Q: The target is a SpaA-like prealbumin fold domain-containing protein from Bacillales, possibly just one domain of it: MNKTVKYAIRFLAVPFVTGAVLFSTAATQNIQAASEPSLQIQKNEVGTLEITLTAMEWKYDHNEPGGFKYYPGNNLADVEFTIYNKKDNTAYAKKRTDKNGKVSFQLPLNLSFSCKQTSAYPEINGGRYVPETRTFSGSFKTNGEIYQHTVYNMFTLY

The starting design is a 90-residue minibinder: MSERLYEPVKALRNPFYDEETDEEGVRVILILRDEDTGRFAVLTIDGPREPENMFRRRLVREVGEDLTYDEALELARRLAEEFERRLRRR

Predicted starting complex, target first:
């Protein structure tokens, strides 16, 4: 049932976005006029950052020599991400991933932000999912931009 | 081309000075569950103590397979005791 994947080595270093950045287009809509009360900014002038937090599971394949590899697993719920305003390093917003391991921030245009995972998934089975310690940064320039980013937490044993 | 995958379910850890890498290391005795059969296997692996260095761990030995959980646990505890005894001998 499990497929033939050779992911272990391609996930060695975190080739995740280390900053950088950004931005593609995508116009969304479905405007249900819910203004965020976090900043005094033009109504509906935001970009959306969508984060998915995915576990990487460490498994043994008996049929392969030295056969420990990482495989994508379920996404991780209830893990905190924090958006910081880079101009003053204050926390702008904090949210936790939902039951599907996803979290979304609507951020004002031209906010120079950084994003960091600020909590860890609970330990299980004598190990843990190592939180991402690097941040990434950006700024939305066009109303309705959507940026999707996947963060990986690698399972490890103590 | 069938994969036989095992999920780690318990680890017993024995710190030691790892002369192969010349650093403080850990021997992990790992109980695994076969995802297809639900039965258990036991392995030992050695590696660095820091968790983010998981890729530097190496398989030392496959010790048992097709076990019940209680058999795997008994075997793992025996392996841990044996390793500890060897360390004290020096």
């Amino acid at each position: 049932m499990n497929k033939t994947v050779k992911y272990a080595i391609r996930f060695l270093a975190v080739p995740f976005v280390t900053g950088a950045v950004l931005f593609s287009t995508a116009a969304t809509q479905n405007i249900q006029a819910a203004s965020e009360p976090s900043l005094q900014i033009q109504k509906n002038e935001v970009g959306t950052l969508e984060i998915t937090l995915t576990a990487m599971e460490w498994k043994y394949d008996h049929n392969e020599p030295g056969g420990f590899k990482y495989y994508p697993g379920n996404n991780l719920a209830d893990v905190e991400f924090t958006i910081y305003n880079k101009k003053d390093n204050t926390a702008y917003a904090k949210k936790r991933t939902d039951k599907n391991g996803k979290v979304s921030f609507q951020l004002p245009l031209n906010l120079s932000f950084s994003c960091k995972q600020t909590s860890a998934y609970p330990e299980i089975n004598g190990g843990r999912y190592v939180p991402e310690t690097r941040t990434f940064s950006g700024s939305f320039k066009t109303n309705g931009e959507i940026y999707q980013h996947t963060v990986y937490n690698m399972f490890t044993l103590y | 081309m069938s994969e036989r995958l095992y999920e780690p379910v318990k680890a017993l850890r024995n710190p030691f000075y790892d002369e192969e890498t010349d650093e403080e290391g850990v021997r992990v005795i790992l109980i695994l569950r076969d995802e297809d059969t639900g039965r258990f296997a036991v392995l030992t692996i050695d590696g660095p103590r820091e968790p983010e260095n998981m890729f530097r761990r190496r398989l030392v030995r496959e010790v048992g397979e097709d076990l019940t959980y209680d058999e795997a646990l008994e075997l793992a505890r025996r392996l841990a005791e044996e390793f500890e005894r060897r360390l004290r001998r020096r």

Where do they meet?

A: Every structure and outcome here is a computational prediction, and none comes from an assay. The site includes the target's aromatic strand residues W58, Y60 and F68, and its tail, T156 to Y158. Binder Y6 pairs its backbone with target Y60, while binder L30, L32, L43 and I45 cover the aromatic patch.

Q: What does swapping E to N at position 7, in the binder's first strand, do?

A: It is predicted to stabilize the complex. E7 only grazes target N125, whereas N7 rests against target K59, which binder E35 stops packing against. A shorter, neutral side chain may simply fit better here. This design becomes the incumbent, the best so far and the base for further swaps.

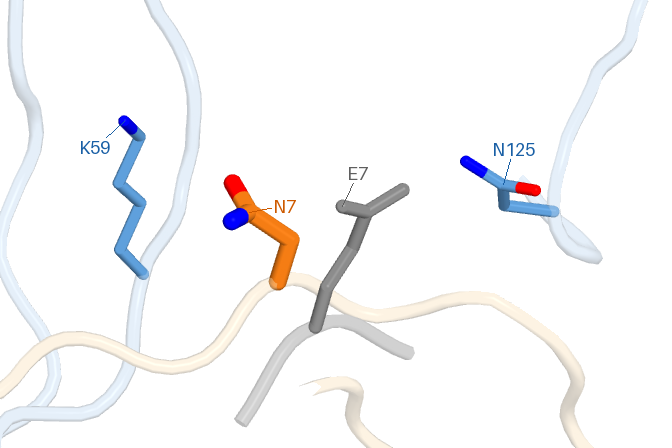
E to N at position 7 near target K59 and N125, with the old side chain gray, the new one orange and target residues blue. Each close-up shows one of several predicted models, with close polar atoms joined by dashes; only those that persist from model to model count as bonds in the text.

Q: And N to W at the same position?

A: That gives a poorer predicted binder, so N7 stays. Tryptophan keeps target K59 and adds E57, and binder P8 reaches target F155. The added contacts don't explain the decline, though a large ring may be ill suited to these charged neighbors.

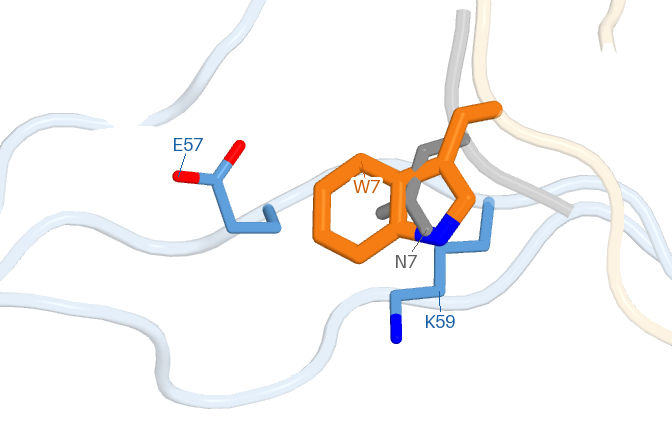
N to W at position 7, with target E57 and K59.

Q: What about R to A at position 58, in the fourth strand?

A: Predicted binding is essentially unchanged, and the incumbent stands. Neither side chain has a lasting contact with the target, and the gains and losses elsewhere appear to cancel.

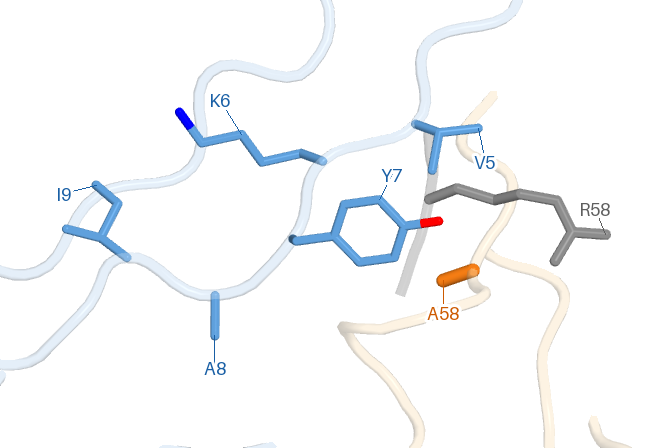
R to A at position 58, with target V5, K6, Y7, A8 and I9.

Q: Suppose the first strand takes A to Y at position 11 and R to Q at position 13?

A: The pair is predicted to destabilize the complex and is dropped. Unlike the small alanine, Y11 lies against target G126, L157 and Y158, hydrogen bonding to the Y158 backbone. But Q13 loses arginine's hydrogen bonds to the G126 and Y158 backbones, and the binder shifts. That loss may outweigh the gain, although this design cannot separate the swaps.

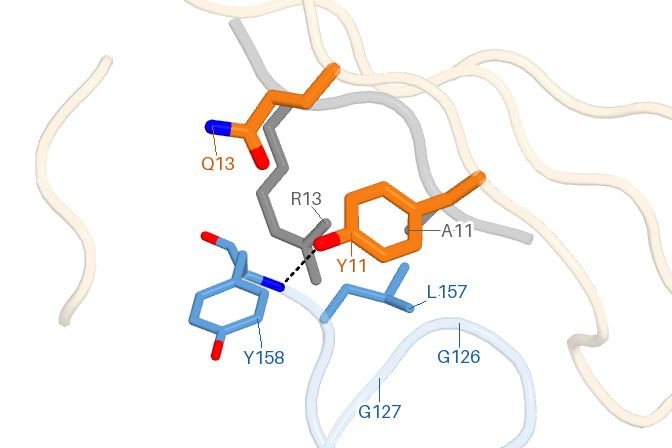
A to Y at position 11 and R to Q at position 13, with target G126, G127, L157 and Y158.

Q: How does V to L at position 9 fare?

A: It is a far poorer predicted binder, and valine stays. V9, in the first strand, only brushes target N125, yet with leucine the binder has no reliable placement. Valine's branching near the backbone favors strands, so the cause may lie in the binder's own shape.

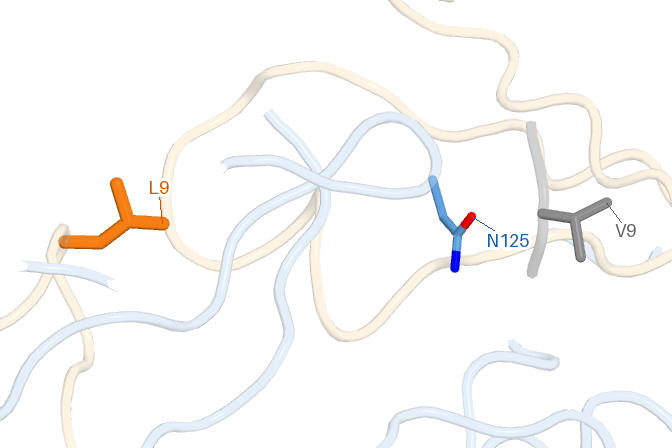
V to L at position 9, overlaid on the earlier design's pose, with target N125.

Q: And V to I at position 28, in the second strand?

A: Predicted stability holds about level. The extra carbon turns a glancing touch on target L157 into proper packing, but brings no evident benefit, so the incumbent keeps V28.

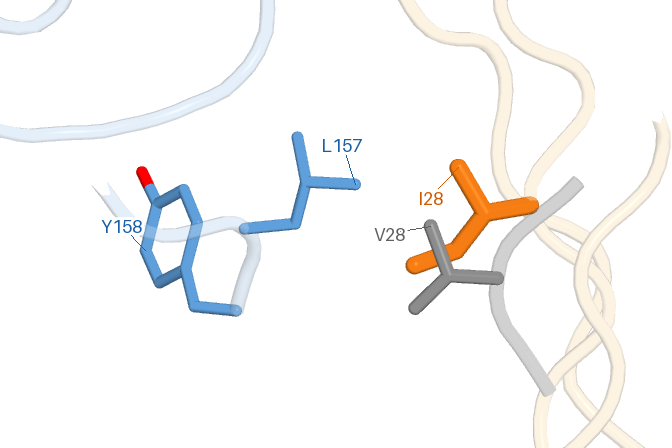
V to I at position 28, with target L157 and Y158.

Q: What happens with K to Q at position 10 plus L to I at position 32?

A: Together they are predicted to destabilize the complex greatly, and neither is kept. In the incumbent, first-strand K10 skims target N125 and second-strand L32 sits against target Y60. The new design cannot be placed with confidence, and either swap could be responsible.

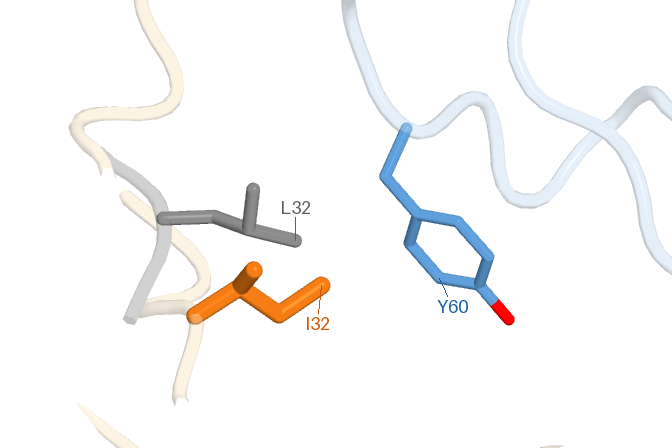
L to I at position 32, with target Y60.

Q: What does R to A at position 13 do on its own?

A: It makes a poorer predicted binder, so R13 remains. Alanine still touches target Y158, but loses the packing on target G126 and the hydrogen bonds to both backbones. Arginine's reach and hydrogen bond donors probably matter here, which also fits the earlier design with glutamine.

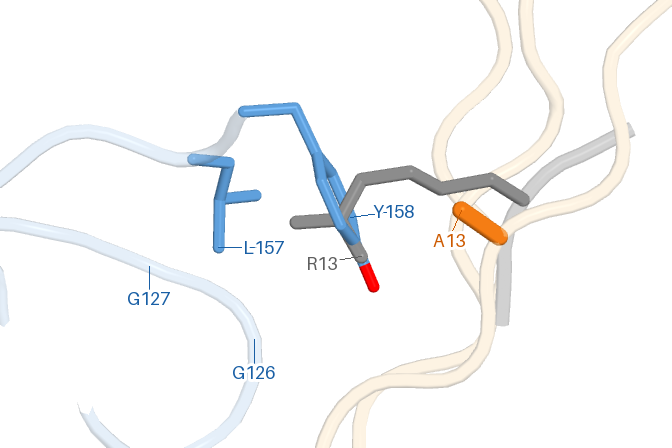
R to A at position 13, with target G126, G127, L157 and Y158.

Q: How about two loop swaps, L to F at position 5 and E to D at position 20?

A: This design is a much poorer predicted binder and is set aside. L5 nestles among target K59, D61 and Y71, while E20 has no regular partner on the target. A rigid ring might not fit leucine's niche, but with two swaps and no dependable pose, that is a guess.

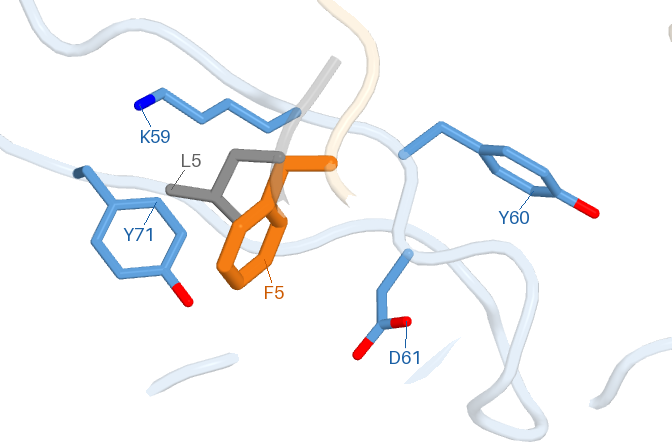
L to F at position 5, with target K59, Y60, D61 and Y71.

Q: And Y to L at position 6 with E to W at position 20?

A: They are predicted to destabilize the complex severely, leaving the incumbent in place. First-strand Y6 pairs with the backbone of target Y60 and lies against Y60 and H62; after the swaps, no clear binding arrangement emerges. Losing the ring could explain that, as could a bulky hydrophobic residue in a loop away from the interface.

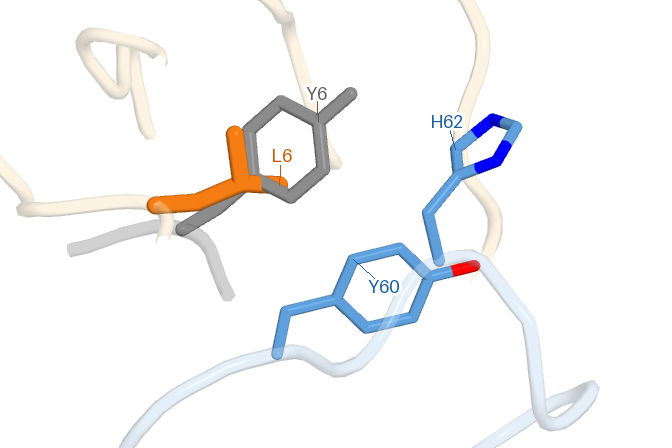
Y to L at position 6, overlaid on the earlier design's pose, with target Y60 and H62.

Q: What about V to I at position 60, in the binder's fourth strand?

A: It yields a far better predicted binder and becomes the incumbent, alongside N7. Valine makes no consistent contact, but isoleucine reaches target Y60 and F68. It plausibly fills a gap beside those rings while keeping the branching that suits a strand. Elsewhere, binder P8 gains target F155, and binder R13 trades its hydrogen bond to the Y158 backbone for one to L157.

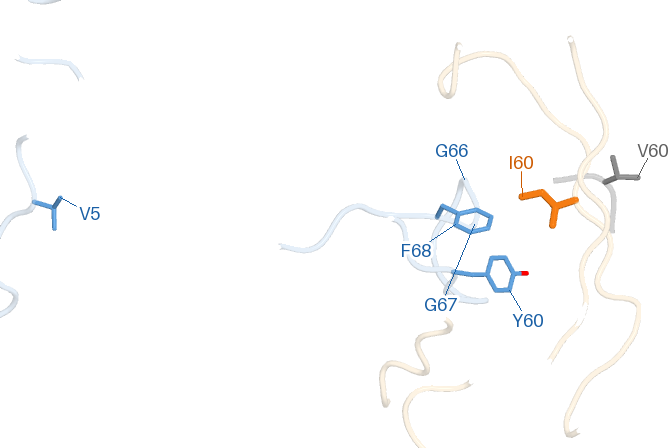
V to I at position 60, with target V5, Y60, G66, G67 and F68.

Q: What comes of R to P at position 57 with R to E at position 78?

A: The pair is predicted to stabilize the complex, and both swaps join the incumbent. Loop residue R57 has no stable contact, whereas P57 lies against target W58; proline rings often pack well on aromatics. Position 78, in the helix, stays off the target. The binder shifts, bringing its P8 onto W58 too, while its R13 gives up hydrogen bonds to target G126 and L157 and rests on Y158. Proline is the more visible candidate, but neither swap is isolated.

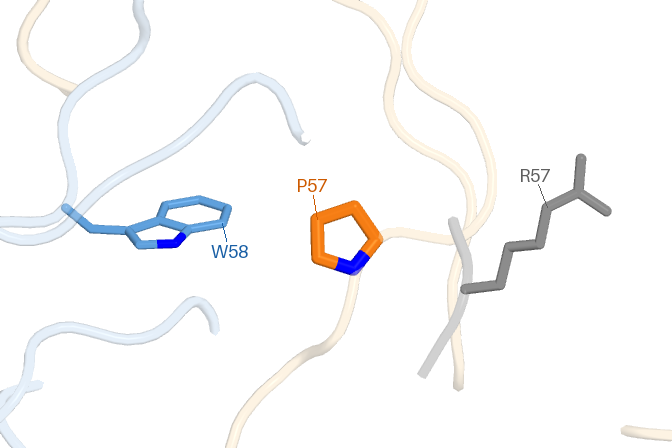
R to P at position 57, with target W58 and the old binder overlaid on the new pose.

Q: How does L to Y at position 30, in the second strand, turn out?

A: It is a far poorer predicted binder, so leucine stays. L30 sits on target F68, but tyrosine meets W58 instead. The binder moves and loses packing on target F155, G126 and L157, suggesting that the larger, more polar side chain doesn't fit the existing arrangement.

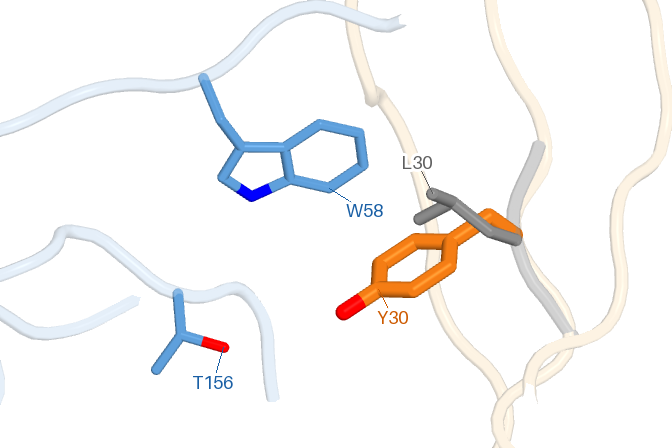
L to Y at position 30, with target W58 and T156 and the old binder overlaid on the new pose.

Q: And E to S at position 3 with Y to F at position 6?

A: These are predicted to destabilize the complex sharply and are discarded. Loop residue E3 hydrogen bonds to target Y71 but lies near the like charge of target D61; S3 bonds to D61 instead. F6 keeps tyrosine's backbone pairing and packing with target Y60, while binder E62 loses its packing on target H62. Such modest changes don't readily explain so large a drop.

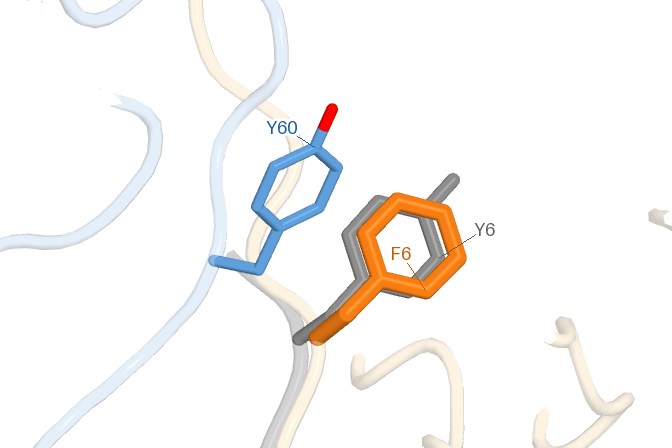
Y to F at position 6, with target Y60.

Q: What about L to F at position 43, in the third strand?

A: The result is a much poorer predicted binder, and L43 is retained. Both side chains meet target Y60 and F68. However, binder R4 now engages target H62, while contacts with target F155, R128 and Y70 disappear. The bigger ring may disturb how the rest of the interface seats.

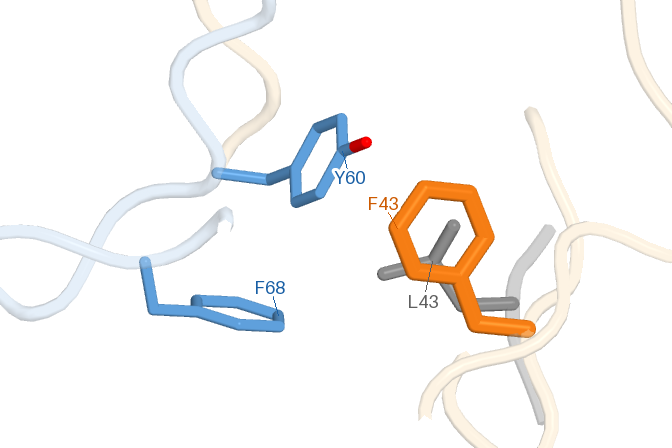
L to F at position 43, with target Y60 and F68.

Q: What does K to S at position 10 do alone?

A: It is predicted to destabilize the complex greatly, so lysine stays. K10 only skirts target N125 and G126, yet the serine design finds no convincing pose. Those contacts don't explain it, but the result suggests that losing lysine could also have hurt the earlier design with Q10.

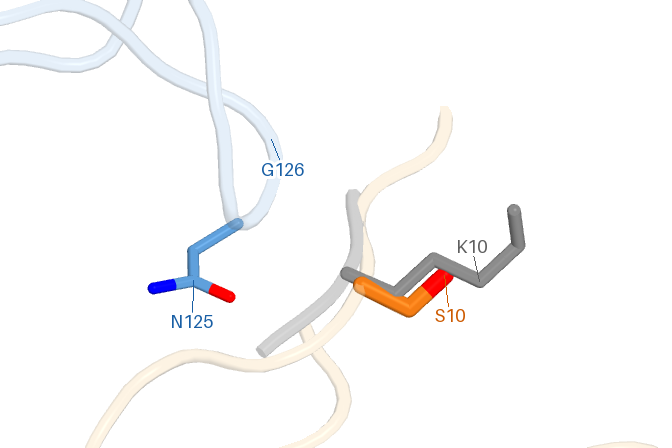
K to S at position 10, overlaid on the earlier design's pose, with target N125 and G126.

Q: And E to S at position 3 with E to R at position 20?

A: That is a far poorer predicted binder, and the incumbent holds. S3 again trades a hydrogen bond with target Y71 for one with D61, and position 20 remains off the interface. The binder shifts, losing contacts with target F155 and R128. Both designs with S3 fare badly, but so does every design that replaces E20, so the cause is unresolved.

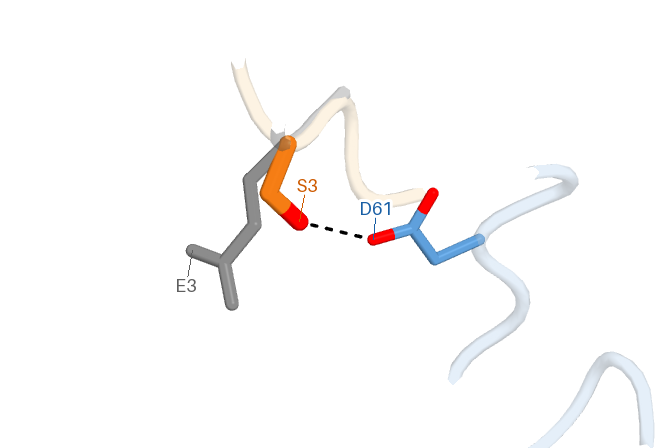
E to S at position 3, with target D61 and the old binder overlaid on the new pose.

Q: How about V to F at position 28 with I to L at position 45?

A: Predicted binding is about the same, so neither is carried forward. F28 keeps target L157 and adds Y158, while third-strand L45 covers target F68 as isoleucine does. Other contacts come and go, with binder R13 losing Y158. As with isoleucine, position 28 seems to accept more bulk without evident reward.

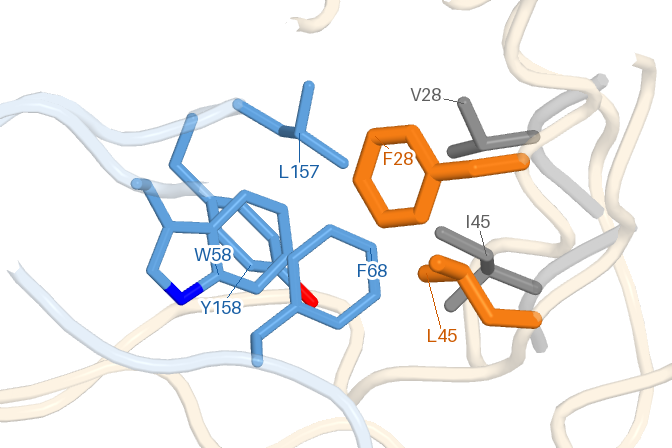
V to F at position 28 and I to L at position 45, with target W58, F68, L157 and Y158.

Q: Which design is best overall?

A: The one carrying E to N at position 7, R to P at position 57, V to I at position 60 and R to E at position 78. It is a far better predicted binder than the start, with a confidently modelled interface.

Its sequence is: MSERLYNPVKALRNPFYDEETDEEGVRVILILRDEDTGRFAVLTIDGPREPENMFRPRLIREVGEDLTYDEALELARELAEEFERRLRRR

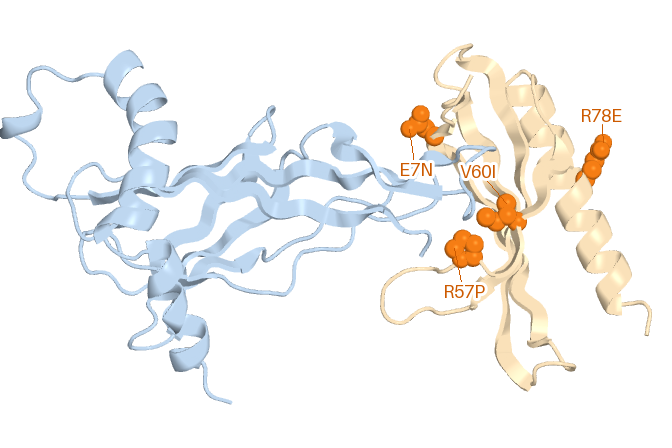
The whole final complex, with the target pale blue, the binder pale orange and the side chains that differ from the start as orange spheres.

Q: So what does this target want from a binder?

A: The predictions favor closely fitted aliphatic side chains over its aromatic patch: binder L30, L32, L43, I45 and I60 around target F68, and binder P8 and P57 against target W58. Slightly more reach helps at position 60, whereas aromatic rings at 30 or 43 cost heavily. Positions 28 and 45 appear more tolerant.

Around that patch, they favor binder Y6 paired with target Y60, a small neutral N7 beside target K59, and a long R13 near the target's tail. They argue against tryptophan at 7, leucine at 9 and serine at 10, even though V9 and K10 hardly meet the target. Keeping binder E3, L5, Y6, E20 and L32 also looks prudent, although that evidence comes only from paired swaps.